User: The target is large ribosomal subunit protein mL53 from Clupeocephala: MAASRGAVVLKTVKKIIVQFCPFESNVRSTREFLIVVGSEKARATNMNCEVITEVKHDRSEPTIDITFLDGERLLMKGSKLTTQELLSALQTRCSAKDPQAKAGDKK

The starting binder is a nanobody: QLQLVESGGGLVQAGGSLRLSCTASGSTSWMGWFRQGPGKEREFVASIDIFTGKIYYVDSVKGRFTISRDNAKNTLYLQMNSLKSEDTAVYYCAAVSADPLNNDAHWGKGTRVTVSS

Computed backbone of the complex, before any changes:
Amino acid sequence: MAASRGAVVLKTVKKIIVQFCPFESNVRSTREFLIVVGSEKARATNMNCEVITEVKHDRSEPTIDITFLDGERLLMKGSKLTTQELLSALQTRCSAKDPQAKAGDKK
Amino acid sequence: QLQLVESGGGLVQAGGSLRLSCTASGSTSWMGWFRQGPGKEREFVASIDIFTGKIYYVDSVKGRFTISRDNAKNTLYLQMNSLKSEDTAVYYCAAVSADPLNNDAHWGKGTRVTVSS
């Protein structure tokens, strides 16, 4: 599926830990999420954001663990969520935490 | 569909060595080895992320087993040194297709390794 304007903005994100078992059938959306947030475009929006991949081989459920700069944590279990659901959850929170990027200049 | 063919199993004395091979019929994003010993569940042995080259091992084989790949032959190797009786198992090659439309894991039929004391 072609990305429209699709790079996520990681400006308000401190760290993303993506954990998955690459030989399991339930990891497609988690793998696709990792590709988007690890992309050159996404990384350029915050070069201080750590994107960490933890590869497992114990058949555990894939997880995405996000720590924001304000201390909020978002934990997503990727086995039942689509790529767009995962990205939307991240992007909604990023937008809410960076009103200057959405609202433009204040008076 | 991605096909995997293993070879290289056999009978070997403890302390000996074997090299397993697995040839894939198409492009892969991940390849690895799993094993199933008598009366046990299949367990992870080693894997490689084909795009980054990062390699993973289960702790019990670190320092004894080495994974490597011949890109031109689309073949994954497992060099097994200092073999122990607990390494006795059927060894299965696993791979994830690089095709984004069909990136499920695929498994070989297995090759038997028997380590005698």
């Amino acid at each position: 599926m072609a990305a429209s304007r699709g790079a996520v903005v990681l400006k308000t994100v401190k760290k993303i830990i993506v954990q998955f078992c690459p030989f399991e059938s339930n990891v497609r959306s988690t793998r696709e999420f990792l590709i988007v947030v690890g992309s050159e475009k996404a990384r350029a929006t915050n070069m201080n954001c750590e994107v960490i991949t933890e590869v497992k081989h114990d058949r555990s459920e894939p997880t995405i663990d996000i720590t924001f700069l304000d201390g909020e944590r978002l934990l997503m279990k990727g086995s039942k969520l689509t790529t767009q659901e995962l990205l939307s959850a991240l992007q909604t929170r990023c937008s809410a935490k960076d009103p200057q990027a959405k609202a433009g200049d204040k008076k | 569909q991605l096909q995997l063919v293993e070879s290289g199993g056999g009978l070997v004395q403890a302390g000996g060595s074997l090299r397993l091979s697995c040839t894939a019929s198409g492009s892969t994003s991940w390849m690895g080895w799993f094993r199933q010993g008598p009366g046990k569940e299949r367990e992870f042995v080693a894997s490689i992320d084909i795009f980054t080259g990062k390699i993973y091992y289960v702790d019990s084989v670190k320092g004894r087993f080495t994974i490597s790949r011949d890109n031109a032959k689309n073949t994954l190797y497992l060099q097994m040194n200092s073999l122990k009786s607990e390494d006795t198992a059927v060894y299965y090659c696993a791979a994830v297709s690089a095709d984004p439309l069909n990136n499920d894991a695929h498994w070989g039929k297995g090759t038997r390794v028997t380590v005698s004391s």

Where does it sit?

Reply: Around target loop residues P22, F23 and H57 and strand residue V55, beside a helix bearing target R28 and R31. All structures and binding effects here are computed, not observed. Numbering is sequential along each chain, and residues are the binder's unless marked as the target's.

User: How does G32I/S47Y/Y56W look for binding?

Reply: Very poor; predicted binding deteriorates sharply. G32 grazes target F23, S47 hydrogen-bonds to target H57, and Y56 lies against target V55 and H57. Enlarging all three may crowd this patch, but no reliable pose emerges.

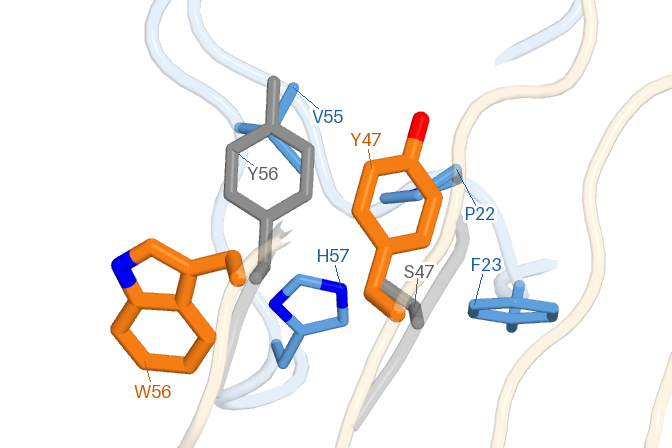
S47Y/Y56W overlaid on the parent pose near target F23, V55 and H57, with old side chains gray, new ones orange and target residues blue. Here and below, any dashes link polar atoms that lie close in one sampled model; a bond that most other predictions lack is treated as absent in the text.

User: How's binding affected by V96W?

Reply: Very negatively, in the prediction. V96 rests against target F23, and with tryptophan the binder cannot be placed confidently. The indole is probably too big.

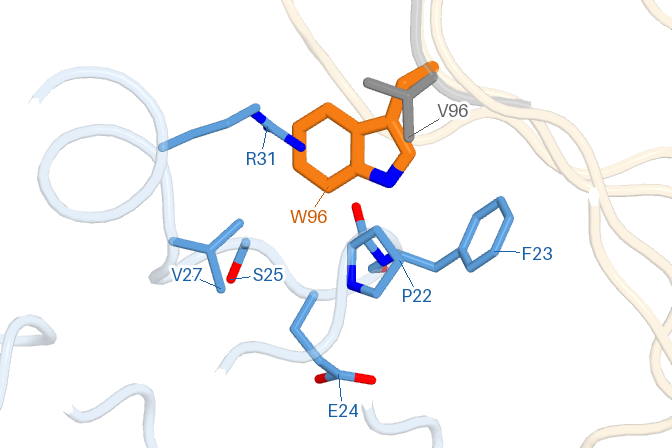
V96W overlaid on the parent pose near target P22 and F23.

User: Does the binder attach better after V96M?

Reply: No, it is predicted to attach less well. Methionine keeps target F23 and adds P22, but P100 loses its backbone hydrogen bond to target R28. The longer chain may nudge the binder's loop.

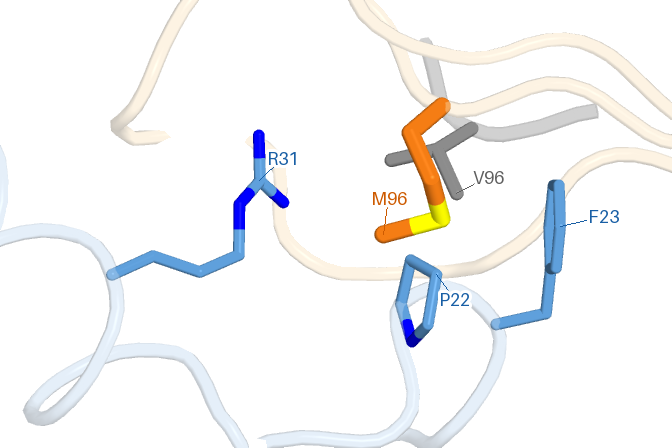
V96M beside target P22, F23 and R31.

User: How does Y56G/A94F/N103D look?

Reply: Very poor; modelled binding falls steeply, with no dependable pose. Glycine removes the ring covering target V55 and H57, phenylalanine adds bulk against target F23, and aspartate puts a charge near target R28 and R31. Their effects cannot be separated.

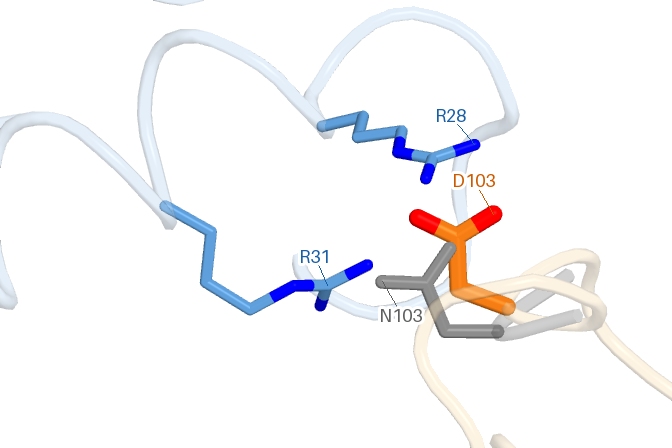
N103D overlaid on the parent pose near target R28 and R31.

User: How's binding affected by S29A/W30Y/I55T?

Reply: Positively, as predicted binding improves, and this becomes the parent sequence. Y30 keeps tryptophan's contacts with target P22, F23 and V55 and adds F20, perhaps because a smaller ring fits better. A29 now grazes target R31, while position 55 stays off the interface. Elsewhere, V96 gains target P22, N103 gains target R31, and R42 forms a backbone hydrogen bond to target R59, though P100 loses its bond to target R28.

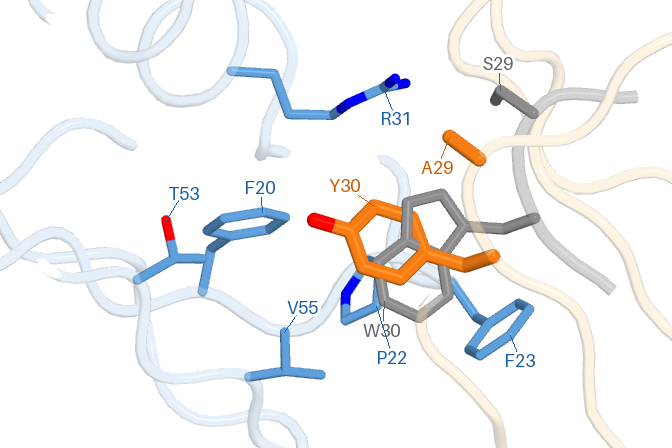
S29A/W30Y beside target F20, P22, F23, R31 and V55.

User: Does it attach better after A94Y?

Reply: No, far less well, the prediction says. Alanine touches target F23, whereas tyrosine makes no lasting contact, suggesting room for a methyl group but not a ring.

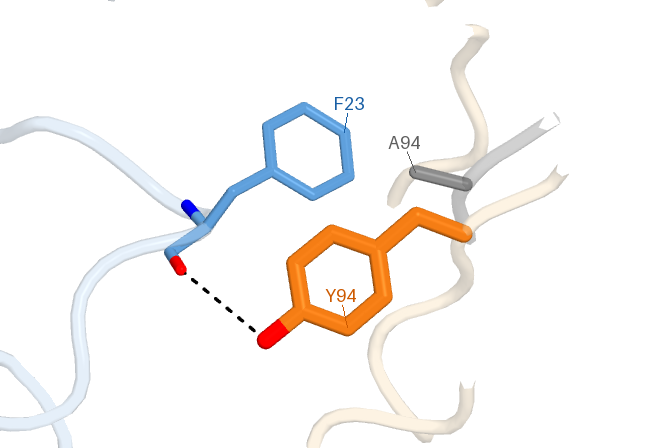
A94Y beside target F23.

User: How does Y30W/A95M/A105M look?

Reply: Very poor; computed binding deteriorates greatly. The pose shifts, with W30 leaving target V55 for R31, L34 and I35, and S47 no longer nestling against target H57. Both methionines, like the alanines, lie by target F23, so the combined bulk may displace the binder.

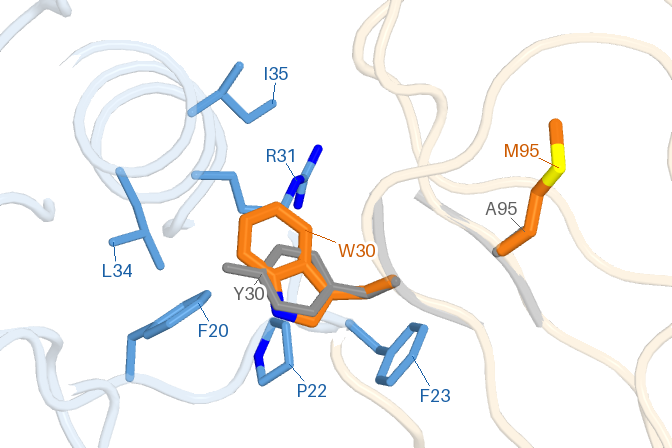
Y30W/A95M near target F23, R31 and I35, with the parent overlaid on the new pose.

User: How's binding affected by F51G/L101S/N103S?

Reply: Positively, in the model, making this the parent sequence. Position 51 has no steady contact either way. S101 only brushes target R28 and E32, losing leucine's backbone bond to that arginine, and S103 keeps target R28 but drops R31. R42's bond also goes. Small polar serines may suit this charged helix, but the contacts don't explain the gain.

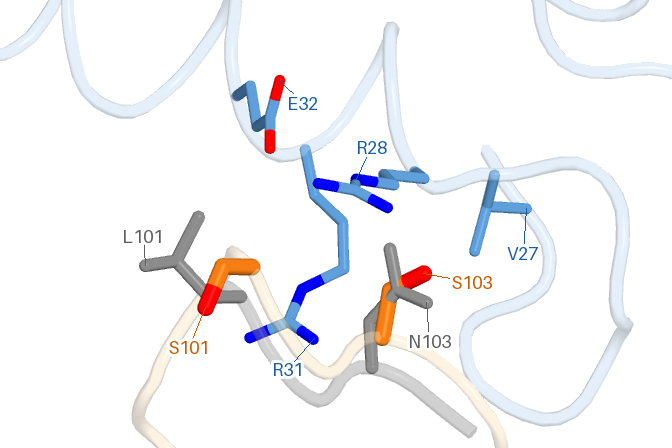
L101S/N103S beside target R28, R31 and E32.

User: Does it attach better after Y30M/S47T/A105M?

Reply: No, it is expected to attach far less well, and no trustworthy pose remains. This step removes the ring spanning target F20, P22, F23 and V55, branches the side chain bonded to target H57, and enlarges another against target F23. Any could be responsible.

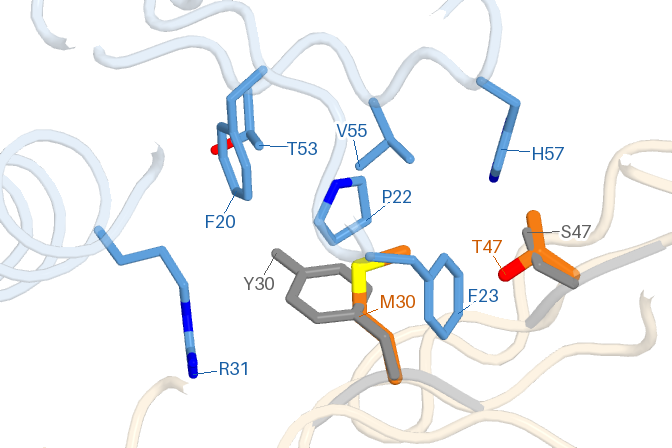
Y30M/S47T overlaid on the parent pose near target F20, F23, V55 and H57.

User: How does Y30R/S101L/S103T look?

Reply: Very poor; predicted binding drops sharply. Of tyrosine's partners, arginine retains only target P22, plausibly because its charge suits this hydrophobic patch badly. L101 loses contact, T103 trades target R28 for R31, and S97 loses a backbone hydrogen bond to target R31.

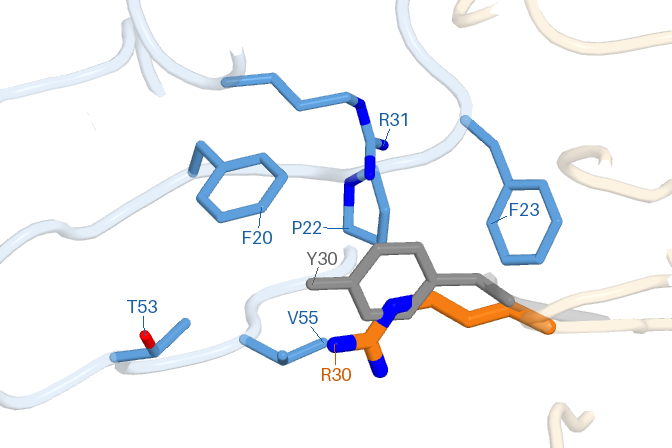
Y30R beside target F20, P22, F23 and V55.

User: How's binding affected by S97A?

Reply: It isn't, really, in the prediction, so the parent sequence keeps serine. Both residues bond to target R31 through the backbone, which likely makes the hydroxyl dispensable.

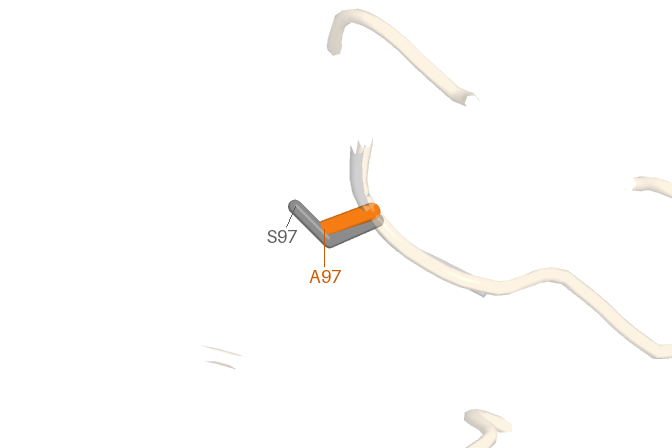
S97A, with no target residue near enough to draw.

User: Does it attach better after D104P?

Reply: Yes, it is predicted to attach better, and the replacement joins the parent sequence. Aspartate only skims target S25 and proline has no lasting contact, so contacts don't explain this. Proline may stiffen the binder's loop, or losing the charge may help.

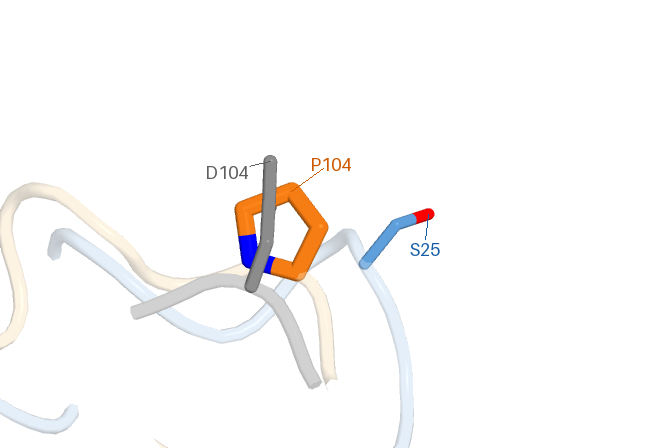
D104P near target S25.

User: How does Y30W look alone?

Reply: Poor; modelled binding deteriorates. Tryptophan holds target P22, F23 and V55 but loses F20. This isolates tyrosine's advantage, which may come from that extra contact.

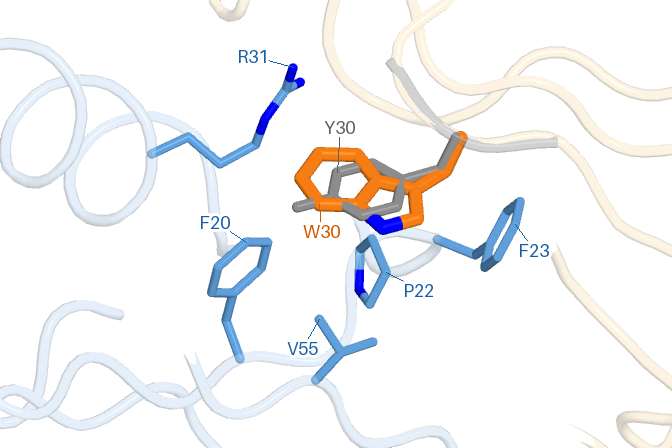
Y30W beside target F20, P22, F23 and V55.

User: How's binding affected by S103T?

Reply: Hardly at all, as computed, so serine stays. S103 now only grazes target R28 and R31, and threonine grazes just the former. An extra methyl seems to matter little at this edge.

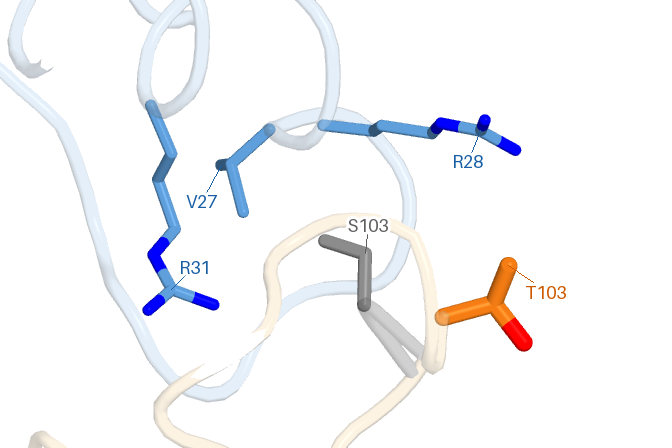
S103T beside target R28 and R31.

User: Does it attach better after S47Y/A98E/D99Q?

Reply: No, predicted attachment is far weaker. Y47 keeps target F23 and reaches V55 but loses the hydrogen bond to target H57, while Y30 loses target V55. Positions 98 and 99 still just brush target R31, so S47Y is the likeliest cause, though it isn't isolated.

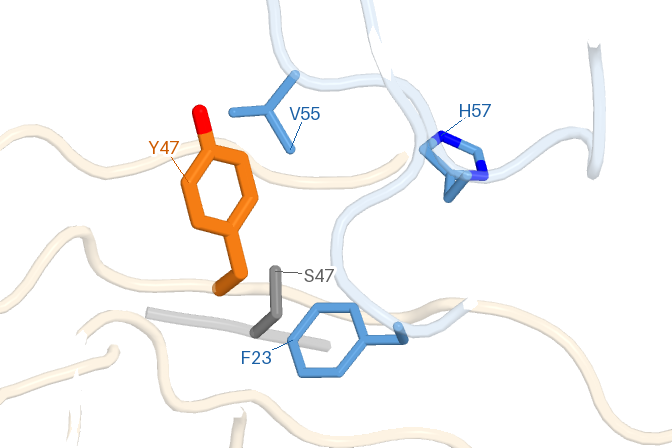
S47Y beside target F23, V55 and H57.

User: How does P100D look?

Reply: Poor; expected binding declines. Proline lies against target R31, E32 and I35, and aspartate holds none of them, perhaps repelled by that glutamate. New contacts, from S101 to target E32 and N102 to target R28, don't compensate.

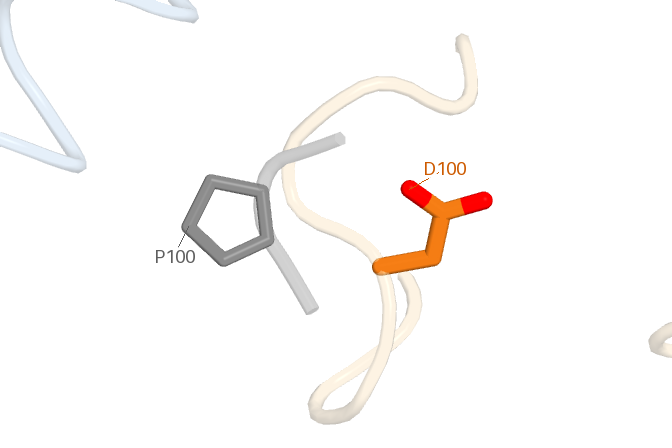
P100D with the parent overlaid on the new pose and no target residue near enough to draw.

User: How's binding affected by V96I?

Reply: Negatively, in the model. Both side chains touch target P22 and F23, so the contacts give no reason. Taken with methionine and tryptophan, it suggests a space sized for valine.

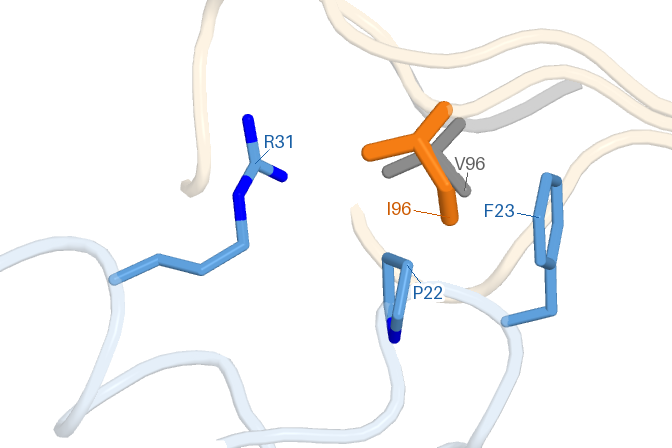
V96I beside target P22, F23 and R31.

User: Does it attach better after P100S/S101L/S103N?

Reply: No, it is predicted to attach less well. S100 merely skims target R31, although L101 takes over target E32 and I35 and N103 meets target R28. As with P100D, losing proline's fit against the helix may be the cost.

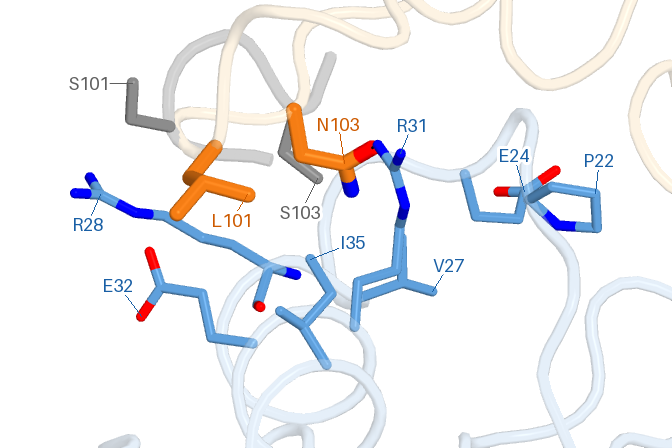
S101L/S103N beside target R28, R31, E32 and I35.

User: Which design comes out best?

Reply: The one carrying S29A/W30Y/F51G/I55T/L101S/N103S/D104P. It has a confidently modelled interface and is predicted to bind far better than the start: QLQLVESGGGLVQAGGSLRLSCTASGSTAYMGWFRQGPGKEREFVASIDIGTGKTYYVDSVKGRFTISRDNAKNTLYLQMNSLKSEDTAVYYCAAVSADPSNSPAHWGKGTRVTVSS

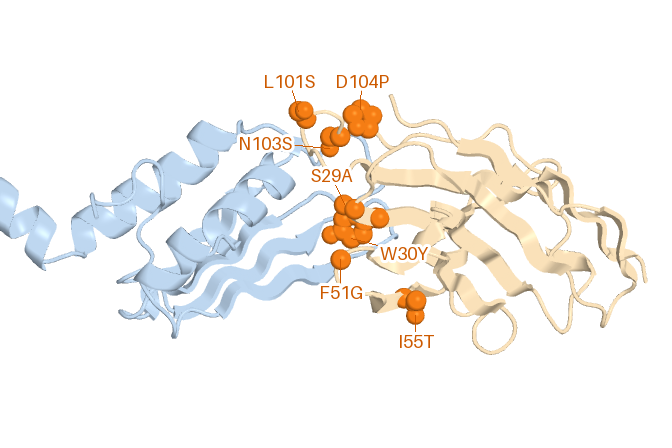
The final complex, with the target pale blue, the binder pale orange and side chains that differ from the start as orange spheres.

User: What does this target want from a binder?

Reply: The predictions favor a snug, mostly hydrophobic cradle for target F23, built from Y30, F34, S47, A94, V96 and A105, with Y30's ring also reaching target F20, P22 and V55. Target H57 takes aromatic contacts from F44 and Y56 and a hydrogen bond from the small S47. Along the target helix, they favor proline at 100 and a backbone bond from 97, with serines accepted at 101 and 103 and proline preferred nearby at 104. They argue against extra bulk around target F23, especially at 94 and 96 and probably 47, and against replacing Y30 or P100.